Design review of a minibinder against a putative HNHc nuclease

The target is a putative HNHc nuclease from Lactobacillales.

Target sequence: MELRAEITRQEGNEITLKLYDPLEVKTLLNSQYRGKYWAVVDTYEQDKITDDQRKHIYALFKDYEEYTGVPLDAVEAKFKYDFMVEQNMDELPSLARNNMSLKAASEFISYLVTYCIQNDIPFRKQQFYLTTDTSIMLYAMLMKRICWSCGKRNAEIAHVEAVGMGRDRKSIDHTQHHFMSLCSDCHKRQHQMGIESFMQTEHIKPIKLKYEELKQIGVM

Starting binder: MDEQIEKLAKQIKEARNDQDYLDLSRSNRDEFETLYAFFFGGDDDFRHDRSLFRNRKDIIHFLRILKKHGVDFDRLLLALRRRFRRRRR

The two are predicted to dock like this:
Amino acid sequence: MELRAEITRQEGNEITLKLYDPLEVKTLLNSQYRGKYWAVVDTYEQDKITDDQRKHIYALFKDYEEYTGVPLDAVEAKFKYDFMVEQNMDELPSLARNNMSLKAASEFISYLVTYCIQNDIPFRKQQFYLTTDTSIMLYAMLMKRICWSCGKRNAEIAHVEAVGMGRDRKSIDHTQHHFMSLCSDCHKRQHQMGIESFMQTEHIKPIKLKYEELKQIGVM
Amino acid sequence: MDEQIEKLAKQIKEARNDQDYLDLSRSNRDEFETLYAFFFGGDDDFRHDRSLFRNRKDIIHFLRILKKHGVDFDRLLLALRRRFRRRRR
């Protein structure tokens, strides 16, 4: 039985739920096992896949079809399978509005874009509406020096934090800094807008990189 | 058992043209038809008792083996589609 509730308090492994309707006695008694009353608590997924996300997913399938010649129904089958394996799912994912969460759709878009980047398949610029980070996609673009804003190749690695000159630069722990991949035009626009406005307009967040990754891209 | 599945996966990896896929689909009709149903068909097309795949988990396991062998899924899916998809007209 599903009950509506508000989570009103959390401390460690204890949460307090305020039910919207009183718990019926028969429901409580039915939850009894070995001297305790048991429940499963699932947090409500507020949003499902949006029409814009579905449109973006099918546009990416179409971009793949146009580049490879693989028919659209086969493209859909391919990428649903690939995503199923990547996410260790037991069934092919469904793009129907009630069958995919906003988060899962965001992750699928990130997977598709990353795949296209890694396989040199052109795709149109996308605005990604994120409830969770798309760090895998943005990471893949950064490591390939693809501009996060316009998709142009040979992008610059933009530092968010100011970097001093001389001795201060050599002492800086770049693993604590945040980075973006921006072509020269978009990097200039970011400087003109300021970082906060740019992040908000582009729907992106700069990312931290580990030591090995910084070495790979030539920052360290 | 897993040996038969692995053998089929190697044969698919070694297919180099449309004729090779056609030959494999004729020699392994039940397996290829089951794969087609998994990707393109509904549950009603799934045949458990004729192929190496006894359930959907066997199919998923086989497809992971194909991915491990580097099989070109674009080509595989095209071959399945060409072999088993009926023309509407």

All structures and binding outcomes here come from computational predictions, not measurements.

The first candidate carries F40L, in helix 3 of the binder. The starting design, which is the initial baseline, has no reliable placement on the target, so Phe40 has no assignable contacts. The verdict on F40L is reduced predicted binding. The mutant cannot be placed either, leaving the loss unexplained, and Phe40 stays.

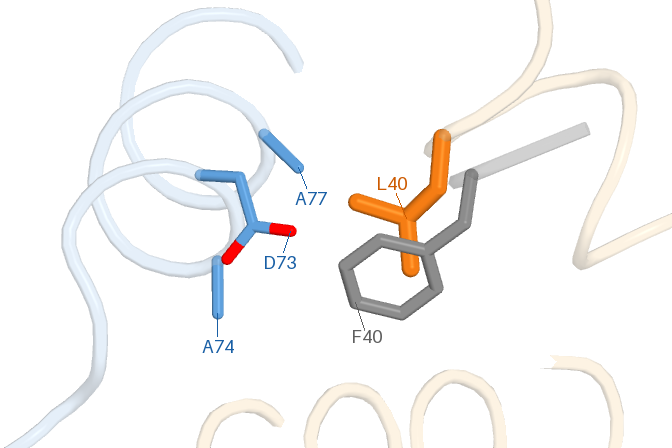
F40L beside target Asp73, Ala74 and Ala77, with the old side chain gray, the new one orange and target residues blue. Only one of the repeated predictions is pictured each time, with dashes for its possible hydrogen bonds; the description keeps to bonds found in a majority of the models.

L77F enlarges Leu77 in binder helix 5, whose partners are likewise unknown. Bearing this substitution, the binder is predicted to bind less strongly. There is still no dependable complex to suggest why, and the mutation is dropped.

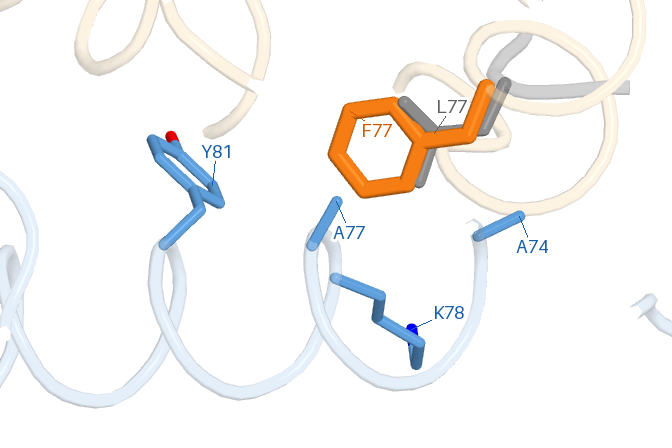
L77F with target Ala74, Ala77, Lys78 and Tyr81.

L77I replaces the same leucine with its isomer. Against the baseline, modelled binding is stronger, and L77I is adopted. The binder now takes a defined position, with Ile77 against target Ala74, Ala77 and Lys78. Branching near the backbone may fit this alanine-rich helical surface better than either leucine or an aromatic ring does.

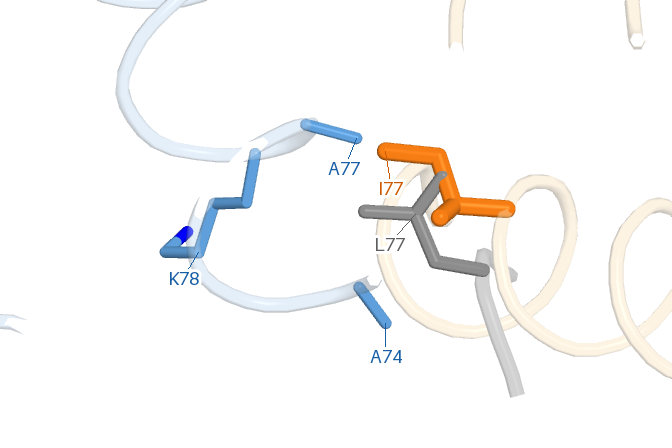
L77I with target Ala74, Ala77 and Lys78.

F39Y adds a hydroxyl to Phe39 in binder helix 3, which rests on target Ala77 and Tyr81. The computed verdict is greatly reduced binding. The defined placement disappears, possibly because the site cannot accommodate a longer side chain with a polar tip. The baseline stands.

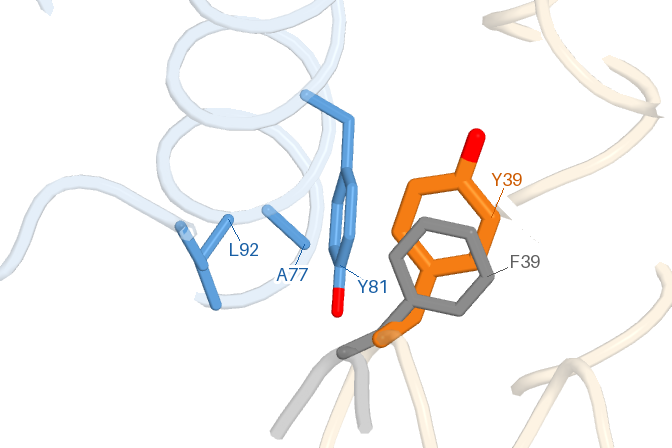
F39Y with target Ala77, Tyr81 and Leu92.

D74F replaces Asp74 in binder helix 5, which forms a salt bridge with target Lys78. With this mutation, the binder is expected to bind about as strongly as before. Phe74 meets target Tyr64, Val70, Val75, Lys78 and Phe79, but the bridge is gone, as is one between binder Arg56 and target Glu91. The extra packing may simply offset those losses, and the baseline keeps Asp74.

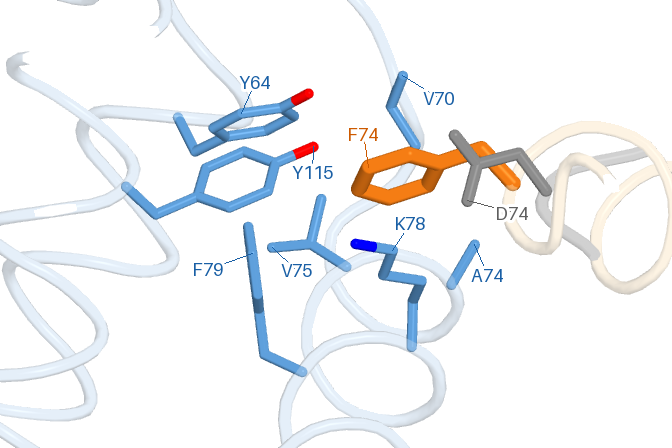
D74F with target Tyr64, Val70, Val75, Lys78 and Phe79.

D43H+R56A+L63V+I77Y spans a binder loop and helices 4 and 5. Asp43, in the loop, has no consistent partner; Arg56 pairs with target Glu91, Leu63 touches target Tyr81, and Ile77 covers target Ala74, Ala77 and Lys78. Relative to the baseline, predicted binding is far weaker, and the set is discarded. No reliable complex emerges. Tyrosine may be too bulky at position 77, but its effect cannot be separated from the others.

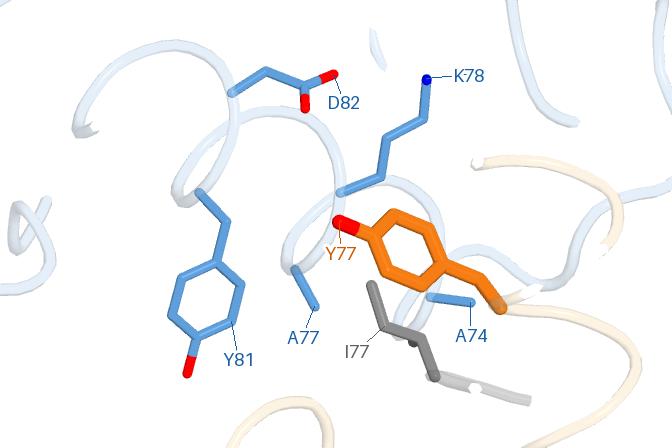
I77Y with target Ala74, Ala77, Lys78, Tyr81 and Asp82.

F39L puts a smaller, aliphatic side chain where binder Phe39 contacts target Ala77 and Tyr81. The verdict is greatly improved predicted binding, and F39L joins L77I in the baseline. Leu39 only grazes target Ala77 and Leu92, while binder Phe38 loses target Met84 and binder Leu78 loses target Pro71. These contacts do not explain the gain. One possibility, consistent with the tyrosine result, is that a ring here hinders the seating of the binder.

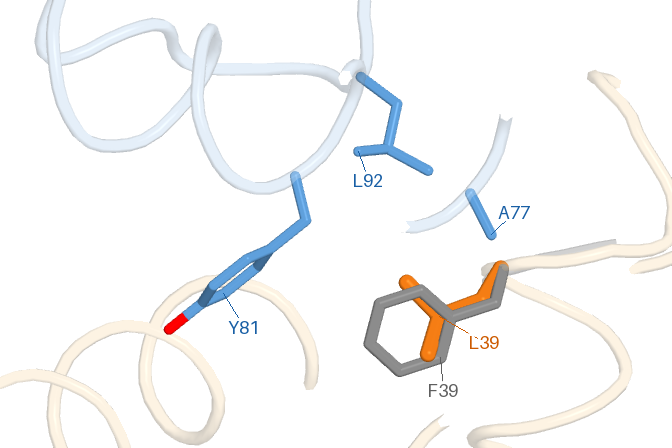
F39L with target Ala77, Tyr81 and Leu92.

L63F alters Leu63 in binder helix 4, which lies against target Tyr81 and Met84 and makes a backbone hydrogen bond to that tyrosine. So substituted, the binder is modelled as binding less strongly, and Leu63 stays. Phe63 keeps both interactions with Tyr81 but loses Met84, and a hydrogen bond from binder Asp43 to target Asn99 also goes. Leucine's shape probably fits the Tyr81 and Met84 pair better than a flat ring does.

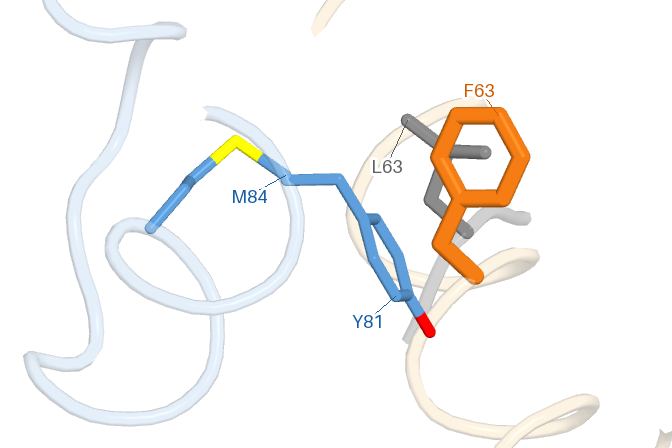
L63F with target Tyr81 and Met84.

R56A truncates Arg56 in binder helix 4, the salt-bridge partner of target Glu91. Compared with the baseline, computed binding is weaker. Ala56 makes no lasting contact, which suggests that the charge pair contributes, and arginine is retained.

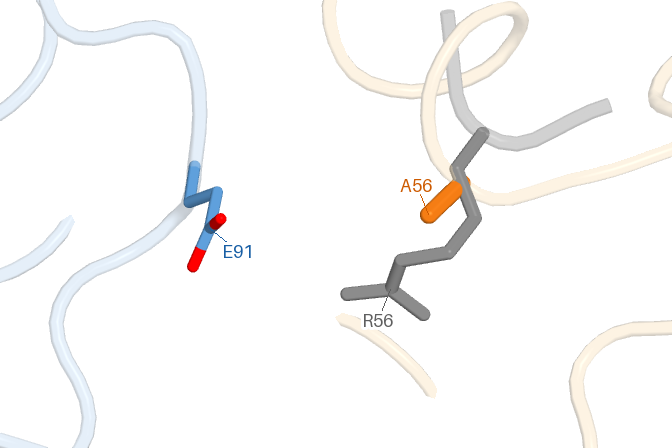
R56A with target Glu91.

R64I, also in binder helix 4, removes an arginine that hydrogen-bonds to the target's Asn88 and Met89 backbone and forms a salt bridge with its Asp90. The predicted verdict is essentially unchanged binding. Ile64 finds no steady partner, so those polar links may be worth little once the cost of displacing water is paid. The baseline keeps Arg64.

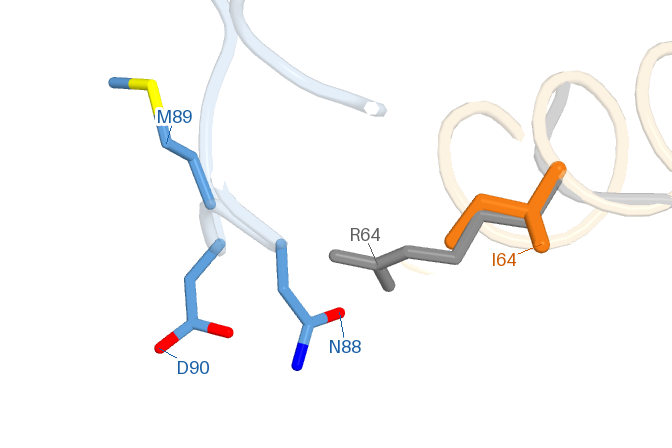
R64I with target Asn88, Met89 and Asp90.

F38M+L39A+L63Y+D74Y reaches across binder helices 3, 4 and 5. Phe38 touches target Leu92, Leu39 brushes target Ala77 and Leu92, and Leu63 sits on target Tyr81 and Met84. Asp74 pairs with target Lys78 but lies near the target's like-charged Asp82. Bearing these substitutions, the binder is predicted to bind far less strongly, and none is kept. It has no dependable placement. A ring at position 63 may contribute, as L63F suggests, but no single cause is isolated.

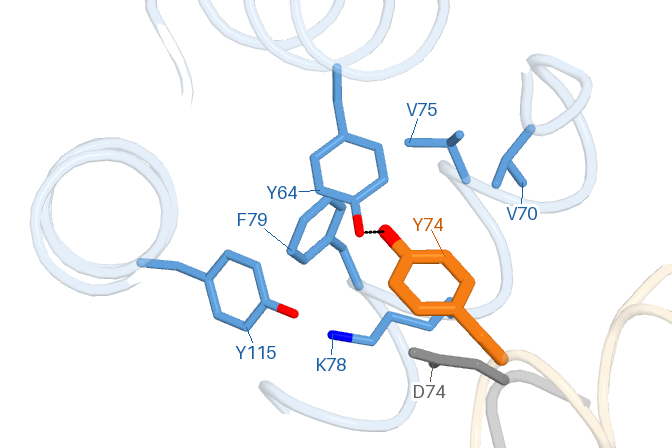
D74Y with target Tyr64, Val70, Val75, Lys78 and Phe79.

R56H+F73I+I77E+R81H changes the binder's partner for target Glu91 along with three residues of helix 5. Phe73 contacts target Tyr81, Ile77 contacts target Ala74, Ala77 and Lys78, and Arg81 lies on target Pro71 while pairing with target Asp73. Against the baseline, expected binding is far weaker, and the candidate is set aside. No trustworthy complex remains, plausibly because it gives up two arginines facing acidic residues and puts a carboxylate on a largely nonpolar patch.

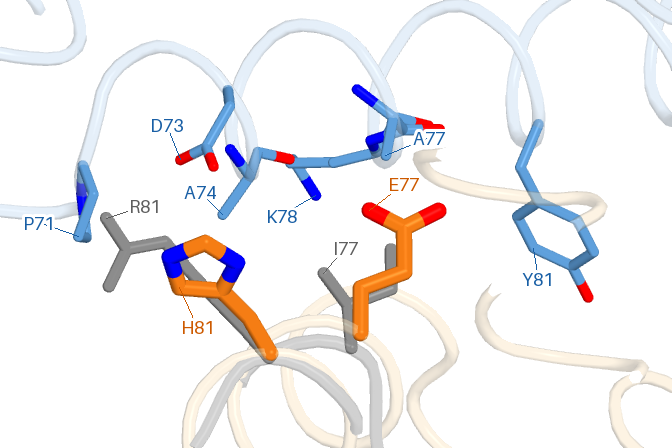
I77E+R81H laid onto the baseline's pose, with target Pro71, Asp73, Ala74, Ala77 and Lys78.

F40H+L63A+K67H+I77V again involves binder helices 3 to 5. Phe40 and Ile77 share target Ala74 and Ala77, Leu63 meets target Tyr81 and Met84, and Lys67 leans on target Val85. The verdict is sharply reduced modelled binding, so the baseline holds. The binder cannot be placed with confidence, perhaps because smaller or more polar side chains erode several packing sites at once.

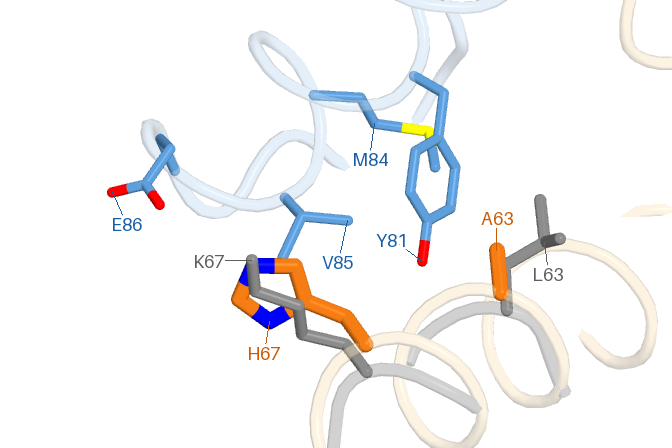
L63A+K67H with target Tyr81, Met84, Val85 and Glu86.

L35V+I60V+F73M+D74F covers the same binder helices. Leu35 has no regular target contact, Ile60 touches target Met84 and Glu91, Phe73 touches target Tyr81, and Asp74 pairs with target Lys78 near Asp82. Carrying these mutations, the binder is predicted to bind more strongly, and all four enter the baseline. Val35 still has no partner, Val60 keeps only Met84, Met73 reaches target Lys78 and Tyr81, and Phe74 nestles among target Tyr64, Val70, Lys78 and Phe79.

Elsewhere, binder Phe38 regains target Met84, binder Arg64 reaches target Val85, and binder Lys67 gains a backbone hydrogen bond to target Tyr81. Links from binder Asp43 to target Asn99 and from binder Arg85 to target Asp73 are lost. Added nonpolar burial and relief of charge repulsion may help, but D74F alone was neutral on an earlier baseline, so the credit belongs to the combination.

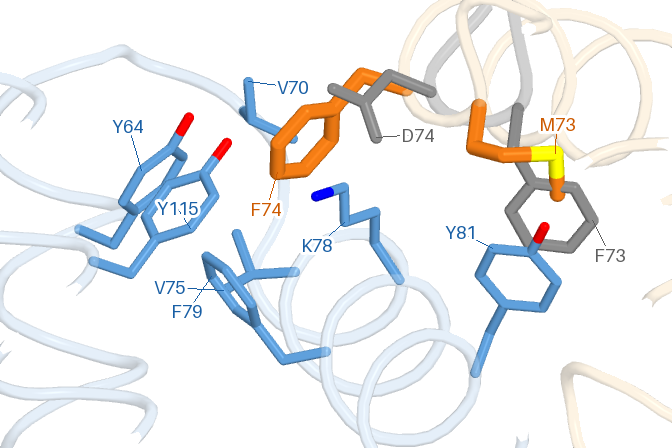
F73M+D74F with target Tyr64, Val70, Lys78, Phe79 and Tyr81.

F38K+F74K+I77M+L78M alters binder helices 3 and 5. Phe38 contacts target Met84 and Leu92, Phe74 occupies the patch just described, Ile77 covers target Ala74, Ala77 and Lys78, and Leu78 touches target Pro71. Versus the baseline, computed binding is weaker, and the set is not adopted. Lys38 keeps Leu92 and trades Met84 for a salt bridge with target Glu91, while Lys74 retains only target Val70. Met77 shifts from target Ala74 to Tyr81, and Met78 keeps Pro71. Binder Leu39 gains target Tyr81, but binder Lys67 stops packing against it, and binder Arg64 loses target Val85 and Asp90. Lost aromatic packing may outweigh the new charge pair, though the individual effects are unresolved.

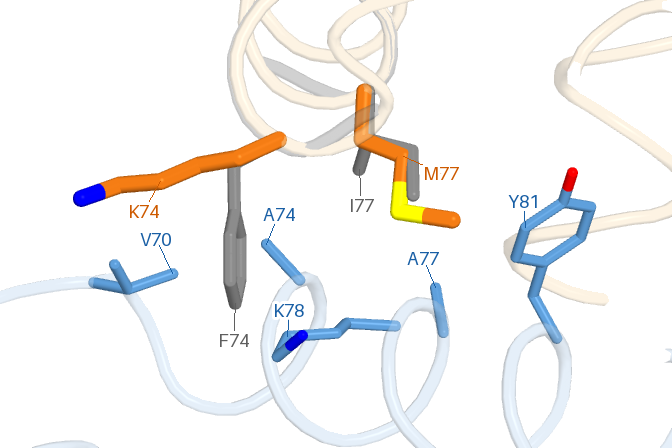
F74K+I77M, with the baseline binder laid onto the new pose, beside target Val70, Ala74, Ala77, Lys78 and Tyr81.

The best design overall carries L35V+F39L+I60V+F73M+D74F+L77I. It has a confidently modelled interface and is predicted to bind far better than the start.

Final binder: MDEQIEKLAKQIKEARNDQDYLDLSRSNRDEFETVYAFLFGGDDDFRHDRSLFRNRKDIVHFLRILKKHGVDMFRLILALRRRFRRRRR

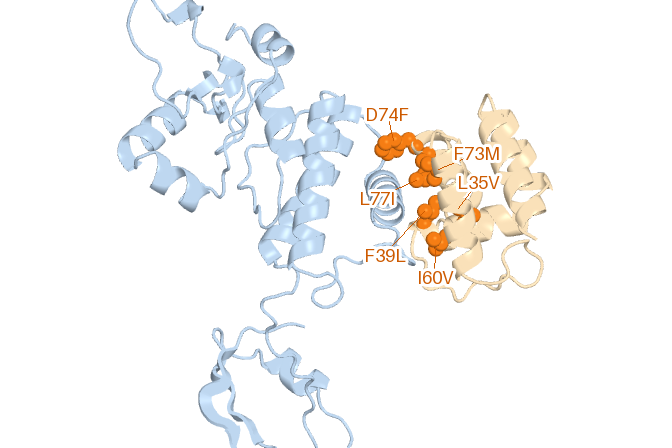
The final complex, with the target pale blue, the binder pale orange and side chains that differ from the start as orange spheres.

The predictions favor a binder that covers the target helix from Asp73 to Val85 with closely fitted nonpolar side chains. The clearest preferences in the binder are isoleucine at 77, over target Ala74, Ala77 and Lys78; leucine rather than an aromatic residue at 39; and leucine at 63, against target Tyr81 and Met84. Phenylalanine is preferred to leucine at 40, though that comparison lacks a reliable structure. Binder Phe38, Val60, Met73 and Phe74 extend the packing, with support only from combined mutations.

Among the binder's charged residues, the predictions favor keeping Arg56 opposite target Glu91, whereas Arg64 appears replaceable. Lys67 and Arg81 pair with target Asp82 and Asp73, respectively, but neither is tested alone. The predictions argue against aromatic rings at binder positions 39, 63 and 77 and, less specifically, against shrinking or charging several packing residues together.